# Sequence changes in a helical minibinder against a DNA-repair methyltransferase

The target was methylated-DNA--[protein]-cysteine S-methyltransferase from Aliikangiella, an enzyme that repairs alkylated guanine in DNA. Each judgement of binding below rests on a computed prediction of the interface, and the structures too were modelled, not measured.

Target sequence: MNESPVINTPVGKLQLFIESDRLVKIQLDSQAKLCQPQTKAGRLAHSQLDAYFQSAKNQFDLPVQGQGTEFQKRVWAALRNIPMGEVKTYGELAAQLDTSARAVGNACRRNPIPIVVPCHRIVSQAGLGGFAGETGGRLTAIKRSLLAHEGITIKQNKNQD

Starting design, a 63-residue minibinder: MDRQLRELLRYVPEDKRDRVIELYNRAKQGKMTEFEFYFQMAELDVSDEVYQRAMEVWKEFNR

Computed backbone of the complex, before any changes:
Amino acid sequence: MNESPVINTPVGKLQLFIESDRLVKIQLDSQAKLCQPQTKAGRLAHSQLDAYFQSAKNQFDLPVQGQGTEFQKRVWAALRNIPMGEVKTYGELAAQLDTSARAVGNACRRNPIPIVVPCHRIVSQAGLGGFAGETGGRLTAIKRSLLAHEGITIKQNKNQD
Amino acid sequence: MDRQLRELLRYVPEDKRDRVIELYNRAKQGKMTEFEFYFQMAELDVSDEVYQRAMEVWKEFNR
Repeated sequence: MNESPVINTPVGKLQLFIESDRLVKIQLDSQAKLCQPQTKAGRLAHSQLDAYFQSAKNQFDLPVQGQGTEFQKRVWAALRNIPMGEVKTYGELAAQLDTSARAVGNACRRNPIPIVVPCHRIVSQAGLGGFAGETGGRLTAIKRSLLAHEGITIKQNKNQD
Repeated sequence: MDRQLRELLRYVPEDKRDRVIELYNRAKQGKMTEFEFYFQMAELDVSDEVYQRAMEVWKEFNR
């Protein structure tokens, strides 16, 4: 029932973590050897990730269960409601959830299932913002390319304080 | 050098120029997917202006 297959994607090797036939975690930049999924949820996640990278119009519809606090789960559920091709700022989502932009940002950094739970669709008022706990380098390049794939251009401005 | 490449290179730092030229030529020749081009341009850590112009260049190749 539990497995952690490793698949190739255009953003590198992803390790998928499946527990009780639900996707519970995606590890970006896995160094593990390729391993085909053998569960229904694992095969579904693999096929839907492949379809998403072929066209961002292919939506995810698979069972997910990220582990976290009740607040983190509220934030991650709200992320899943942001449609492809749209973004929200940290402040906008914070207002929706009656909390602070900092609290939303902290929860987004701890998203266990990136790409499928679309934390890349949250941006700062000043620009791109961080991804998977980083504000530069390869992980933010992944965020930029996911947004470009979804047809979204993010412009930086001088209010990057 | 064609006009689109010249315009793209206007804002590219010299140390990244050869790589941008290589990516441009591979994209123009149909040797890259859209996502591959976007991701490799994003990895160059170029300015937002260069990145946005690169996205426009891709759309022009595929009109």

The starting design placed its third and fourth helices against the target. On helix 3, Phe35 and Phe39 lay over a largely apolar surface that included target Pro10, Val11 and Ile142, while Tyr38 covered target Ala148 and His149. Ala42 touched target Ala141, and Glu43 formed a salt bridge with target Arg138. On helix 4, Asp48 paired with target Arg144 and its side chain hydrogen-bonded to the backbone of target Gln156. Tyr51, Gln52 and Met55 completed the contact along target Arg144, Ala148 and Thr153. This design was the first template; each later design was compared with the template of its time.

## 1. Gln52→Asn

Relative to the template, Gln52→Asn was predicted to strengthen the association with the target, and it was carried forward. Gln52, on helix 4, had rested on target Thr153. Asn52 kept that contact and its side chain added a hydrogen bond to the backbone of target Ile154. The shorter amide probably suited this polar edge better.

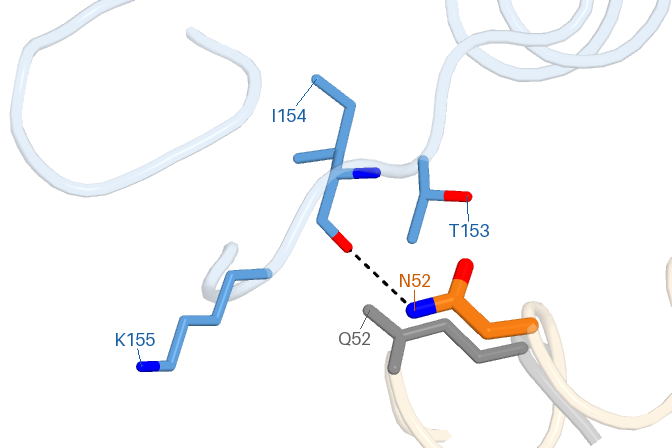
Close-up of Gln52→Asn, with the old side chain in gray, the new one in orange and target Thr153, Ile154 and Lys155 in blue. Only one of the repeated predictions is pictured each time, with dashes for its possible hydrogen bonds; some don't hold up in repeat predictions, and the text doesn't count them.

## 2. Phe35→Ile with Glu43→Lys

Predicted binding after Phe35→Ile and Glu43→Lys was weaker, so the template stayed unchanged. Ile35 retained most of the apolar contacts of Phe35 but lost target Leu146. At position 43, a salt bridge with target Arg138 gave way to two like charges close together. That repulsion was a likely cost, though the pair could not be separated.

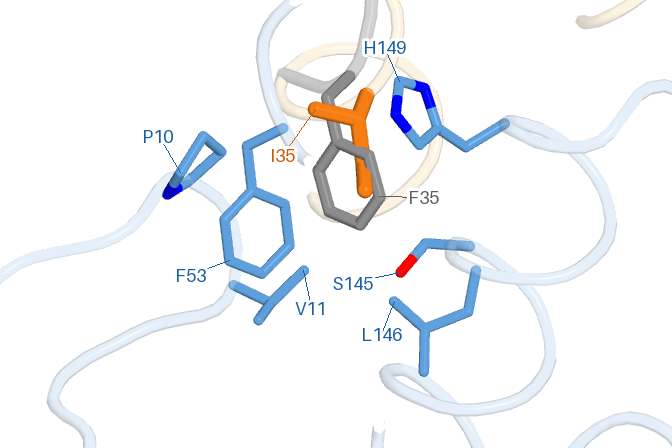
Close-up of Phe35→Ile beside target Pro10, Val11, Phe53, Ser145, Leu146 and His149.

## 3. Asp48→Glu

Predicted affinity for the Asp48→Glu variant went down sharply, and the substitution was dropped. Glu48, at the start of the binder's contact along helix 4, still formed the salt bridge with target Arg144 but no longer touched target Gln156. Since the charge was unchanged, the longer side chain may have fitted less well; the contacts alone did not account for so large a fall.

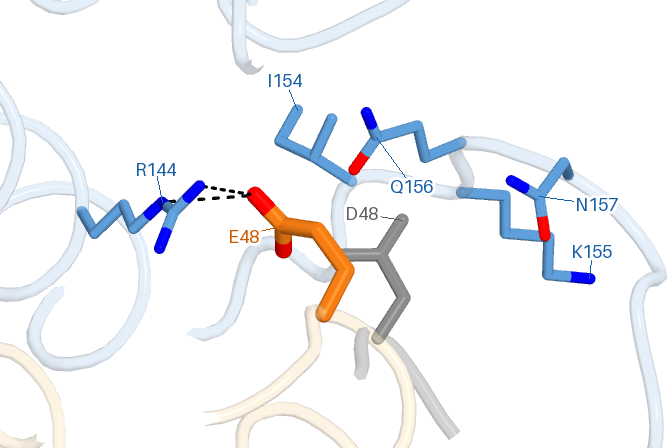
Close-up of Asp48→Glu near target Arg144, Ile154, Lys155, Gln156 and Asn157.

## 4. Glu43→Met with Met55→Val

With Glu43→Met and Met55→Val, the overall complex was predicted to be more tightly bound, and both substitutions entered the template. Met43 gave up the salt bridge with target Arg138 but lay against both that residue and target Ala141. Val55 moved its contact from target Ala148 to Thr153. The added apolar contact at position 43 may have helped, although neither change was tested alone.

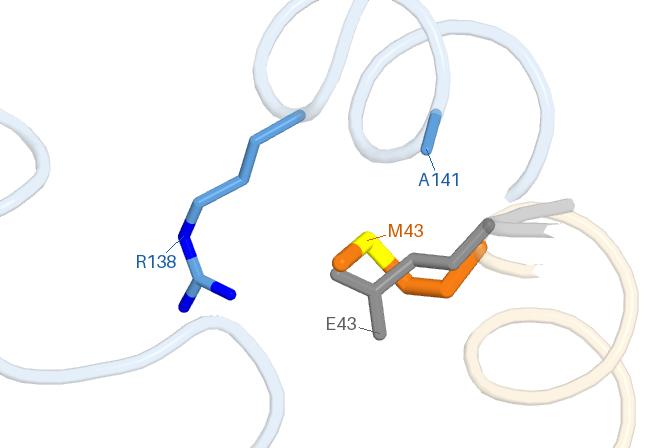
Close-up of Glu43→Met beside target Arg138 and Ala141.

## 5. Glu34→Lys with Phe39→Arg

Relative to the template, Glu34→Lys and Phe39→Arg were predicted to weaken the association with the target greatly, and neither was kept. Glu34 had hydrogen-bonded to target His149, and Phe39 had filled the apolar surface around target Val11, Ala141 and Ile142. Neither new side chain was placed reliably by the model. A positive charge was probably a poor replacement for the aromatic ring, particularly with target Arg138 nearby.

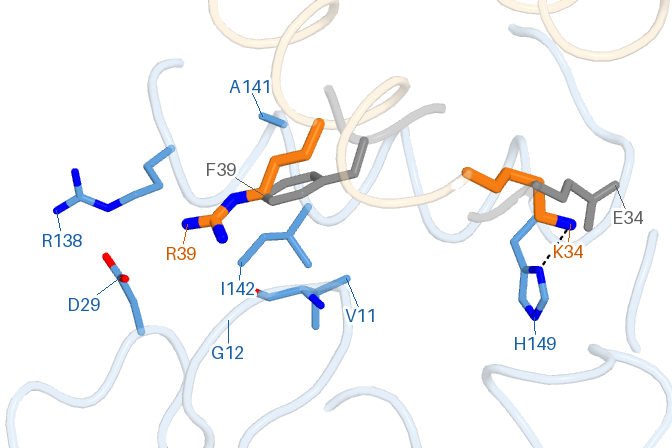
Close-up of Phe39→Arg and Glu34→Lys, with target residues including Val11, Arg138, Ala141, Ile142 and His149.

## 6. Phe35→Tyr, Asp48→Glu, Tyr51→Phe and Val55→Ile

Predicted binding after Phe35→Tyr, Asp48→Glu, Tyr51→Phe and Val55→Ile was much weaker, and the template was retained. Tyr35 kept every contact of Phe35 and gained a hydrogen bond to target Ser145. Glu48 kept its salt bridge, Phe51 kept its neighbours, and Ile55 exchanged target Thr153 for Ala148. These contacts did not explain the loss, although Asp48→Glu had also been unfavourable alone.

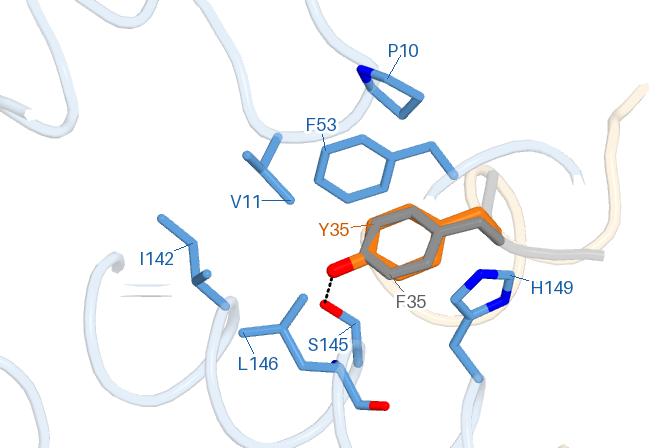
Close-up of Phe35→Tyr beside target residues including Pro10, Val11, Phe53, Ser145 and His149.

## 7. Tyr38→Asn with Asp48→Glu

Predicted affinity for the Tyr38→Asn and Asp48→Glu variant went down, and the template again stood. Tyr38 had covered target Ala148 and His149, whereas Asn38 made only slight contact with target Ser145 and Ala148. Glu48 exchanged the salt bridge with target Arg144 for contact with Gln156. The loss of aromatic surface at position 38 plausibly contributed, alongside the change at position 48.

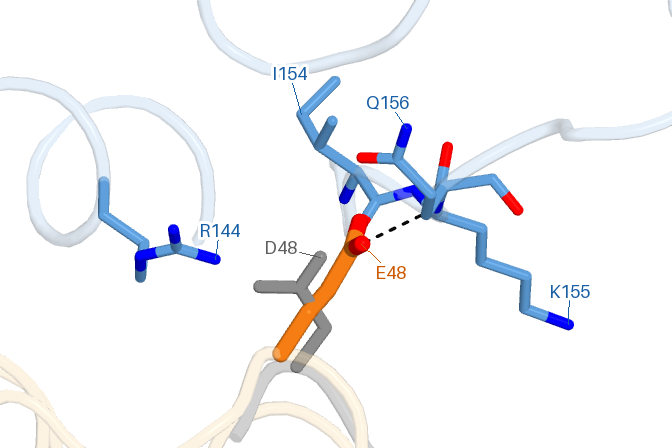
Close-up of Asp48→Glu near target Arg144, Ile154, Lys155 and Gln156.

## 8. Val50→Thr with Tyr51→Met

With Val50→Thr and Tyr51→Met, the overall complex was predicted to be more tightly bound, and the pair joined the template. Position 50 made no steady target contact before or after. Met51 stayed against target Arg144 but left Ala148. Nearby, the backbones of Val46 and Ser47 gained hydrogen bonds to target Arg144, which may have outweighed the lost contacts.

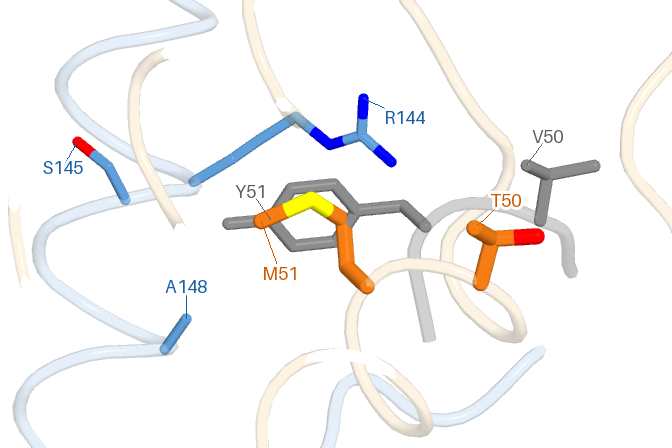
Close-up of Tyr51→Met and Val50→Thr near target Arg144, Ser145 and Ala148.

## 9. Phe39→Tyr, Ala42→Leu, Met43→Arg and Glu49→Arg

Relative to the template, Phe39→Tyr, Ala42→Leu, Met43→Arg and Glu49→Arg were predicted to weaken the association with the target greatly; none was kept. Phe39, Ala42 and Met43 had formed a continuous apolar face over target Ala141 and its neighbours. None of the four new side chains was placed with confidence. Arg43 would have put a positive charge near target Arg138, a probable penalty among several possible ones.

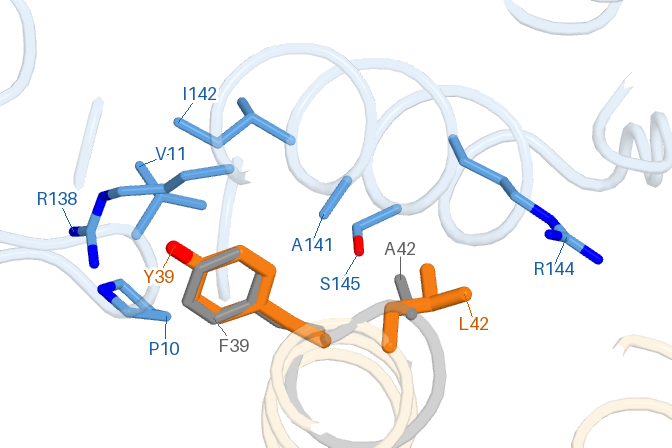
Close-up of Phe39→Tyr and Ala42→Leu, with target residues including Val11, Arg138, Ala141, Ile142 and Ser145.

## 10. Thr33→Ile with Met41→Leu

Predicted binding after Thr33→Ile and Met41→Leu was stronger, and both became part of the template. Thr33, in the loop before helix 3, had only grazed target Gln54; Ile33 also reached target Pro10 and Phe53, still lightly. Position 41 made no steady contact in either design. The larger apolar side chain at position 33 may have helped, but the two effects were not isolated.

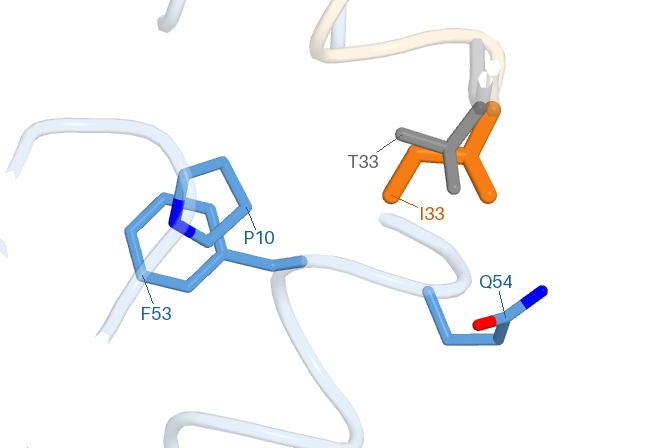
Close-up of Thr33→Ile beside target Pro10, Phe53 and Gln54.

## 11. Ile33→Leu, Phe35→Leu, Tyr38→Leu and Phe39→Ile

Predicted affinity for the variant with Ile33→Leu, Phe35→Leu, Tyr38→Leu and Phe39→Ile went down sharply, and the template was unchanged. Leu35 preserved its predecessor's contacts, but Leu38 lost target His149, Ile39 lost Ala141, and Leu33 touched only Pro10. Removing three aromatic rings together probably left the surface less well covered.

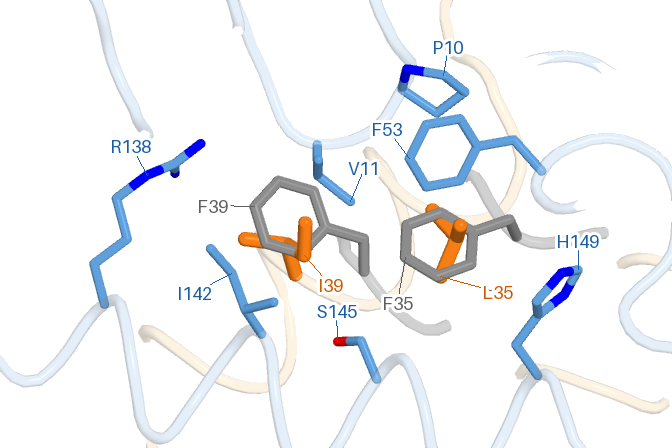
Close-up of Phe35→Leu and Phe39→Ile, with target residues including Pro10, Val11, Phe53, Ile142 and Ser145.

## 12. Phe61→Asp

With Phe61→Asp, the overall complex was predicted to be about as tightly bound, and the template kept Phe61. This residue, near the end of helix 4, made no steady target contact as either Phe or Asp. Its distance from the interface was consistent with the small effect.

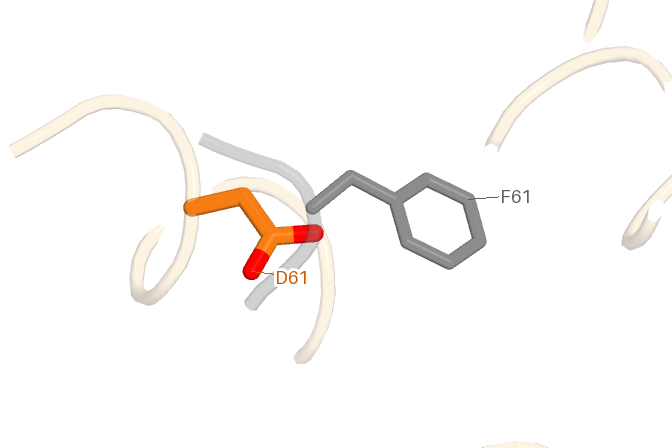
Close-up of Phe61→Asp, with no target residue close enough to be drawn.

## 13. Tyr38→Asp with Glu49→Met

Relative to the template, Tyr38→Asp and Glu49→Met were predicted to weaken the association with the target greatly, and both were discarded. Tyr38 had lain against target Ser145, Ala148 and His149; Asp38 held none of them, and the binder shifted on the surface. Position 49 had no steady contact either way. A small charged group probably could not replace the broad aromatic ring.

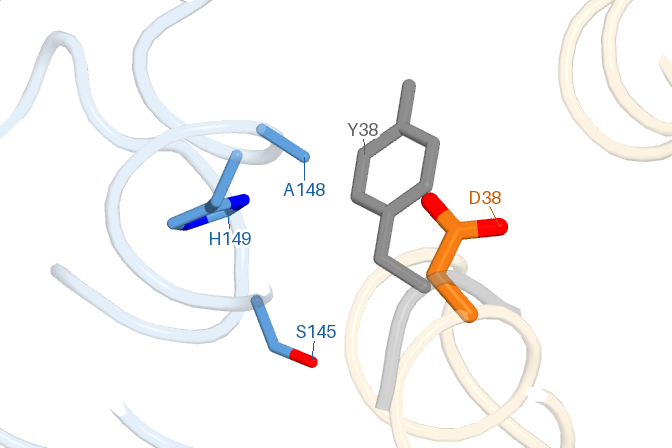
Close-up of Tyr38→Asp near target Ser145, Ala148 and His149.

## 14. Ala27→Met, Gln29→Ser, Glu34→Arg and Phe35→Leu

Predicted binding after Ala27→Met, Gln29→Ser, Glu34→Arg and Phe35→Leu was stronger, and all four were carried forward. Leu35 kept target Pro10, Val11, Phe53, Ser145 and His149, losing only Leu146. Positions 27, 29 and 34 made no steady contact before or after. Ile33 and Glu36 newly met target Pro10, which may have compensated for the smaller side chain at position 35.

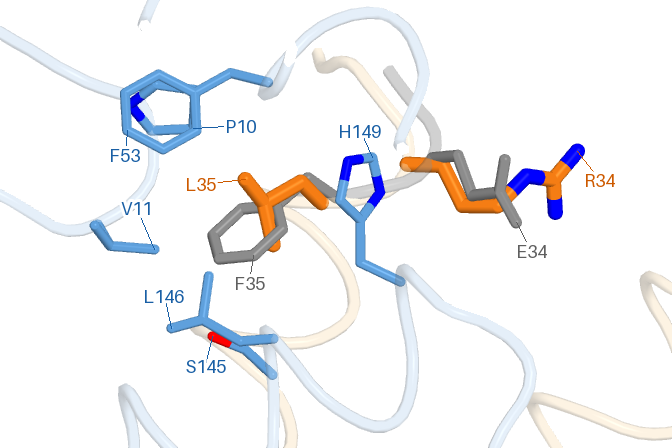
Close-up of Phe35→Leu and Glu34→Arg, with target residues including Pro10, Val11, Phe53, Ser145 and His149.

## 15. Ile33→Leu with Phe39→Ile

Predicted affinity for the Ile33→Leu and Phe39→Ile variant went down sharply, and the template remained in place. Ile39 kept target Val11 and Ser145 but lost Arg138, Ala141 and Ile142. Leu33 made only light contact. The smaller, non-aromatic side chain at position 39 probably left part of the surface uncovered, though position 33 had changed as well.

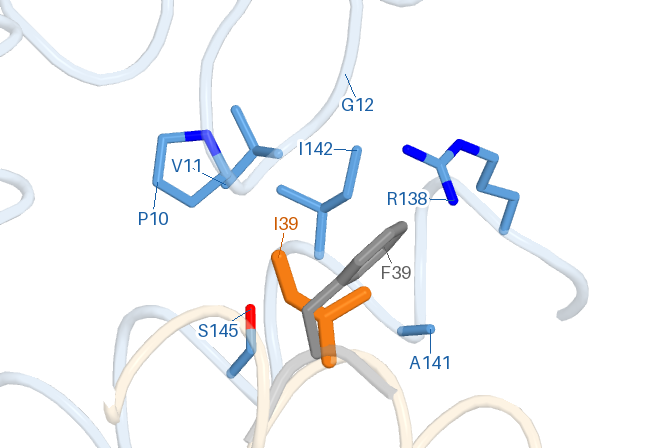
Close-up of Phe39→Ile, with target residues including Val11, Arg138, Ala141, Ile142 and Ser145.

## 16. Ala42→Gln, Met43→Leu, Glu49→Leu and Asn52→Thr

With Ala42→Gln, Met43→Leu, Glu49→Leu and Asn52→Thr, the overall complex was predicted to be much more loosely bound, and the template was kept. Gln42 actually gained hydrogen bonds to target Ser145 and the backbone of Ala141. Against that, Leu43 lost Ala141, Leu49 lost Gln156, and Thr52 lost both Thr153 and the hydrogen bond to Ile154. The loss of the Asn52 amide was one plausible contributor.

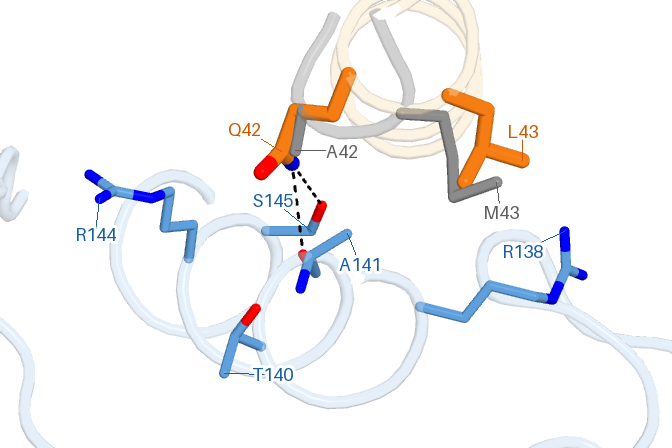
Close-up of Ala42→Gln and Met43→Leu beside target Arg138, Thr140, Ala141, Arg144 and Ser145.

## 17. Ile33→Thr, Met51→Tyr, Asn52→Gln and Lys59→Arg

Relative to the template, Ile33→Thr, Met51→Tyr, Asn52→Gln and Lys59→Arg were predicted to weaken the association with the target greatly, and none was adopted. Thr33 lost target Gln54, Gln52 lost the hydrogen bond to Ile154, and Arg59 lost the one Lys59 had made to the backbone of Gly151. Tyr51 still met Arg144. Together, the lost polar contacts may have mattered, but no single change could be blamed.

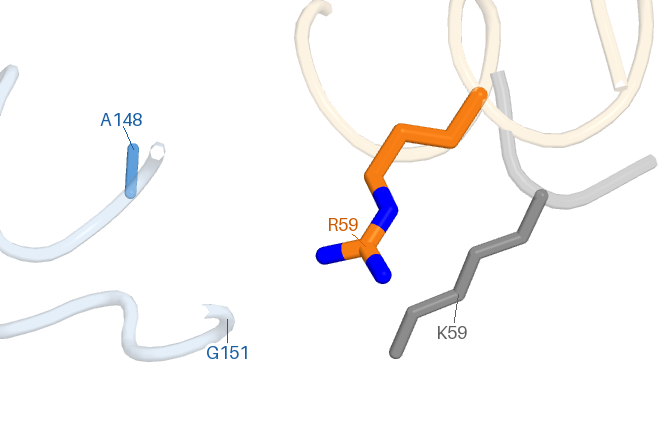
Close-up of Lys59→Arg near target Ala148 and Gly151, with the old binder laid onto the new pose.

## The best design and what the target favoured

The best design was the template formed at design 14, predicted to bind far better than the starting design.

Final sequence: MDRQLRELLRYVPEDKRDRVIELYNRMKSGKMIRLEFYFQLAMLDVSDETMNRAVEVWKEFNR

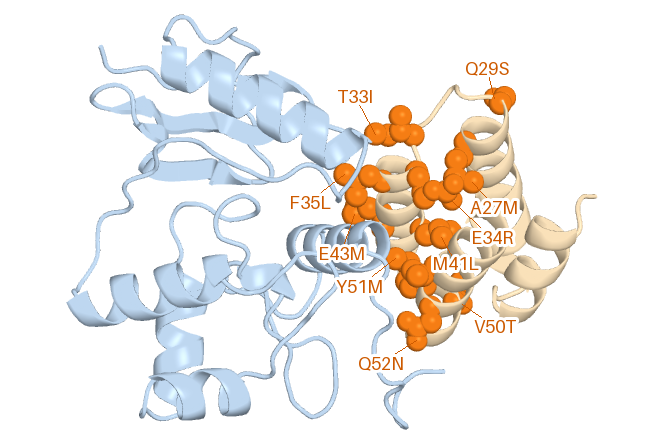
The whole final complex, with the target in pale blue, the binder in pale orange and the side chains that differ from the start as orange spheres.

The predictions favoured a binder with an apolar helix 3 and a more polar start to helix 4. Position 39 appeared to want Phe over target Val11, Ala141 and Ile142: Arg, Tyr and Ile all appeared in weaker designs, though always with other changes. Position 38 likewise favoured Tyr against target Ala148 and His149 over Asn, Asp or Leu. Position 35 needed an apolar side chain; Leu was accepted in one combination but not in another. Position 43 favoured Met beside target Arg138, and positive charge there was best avoided.

On helix 4, the clearest lessons came from single substitutions: Asp48 was favoured over Glu for meeting target Arg144, and Asn52 over Gln beside target Thr153 and Ile154. Met51 was favoured within its combinations, as was Ile33 in the preceding loop. Lys59, which reached target Gly151, was better left alone on the limited evidence available. Position 61, away from the interface, appeared tolerant.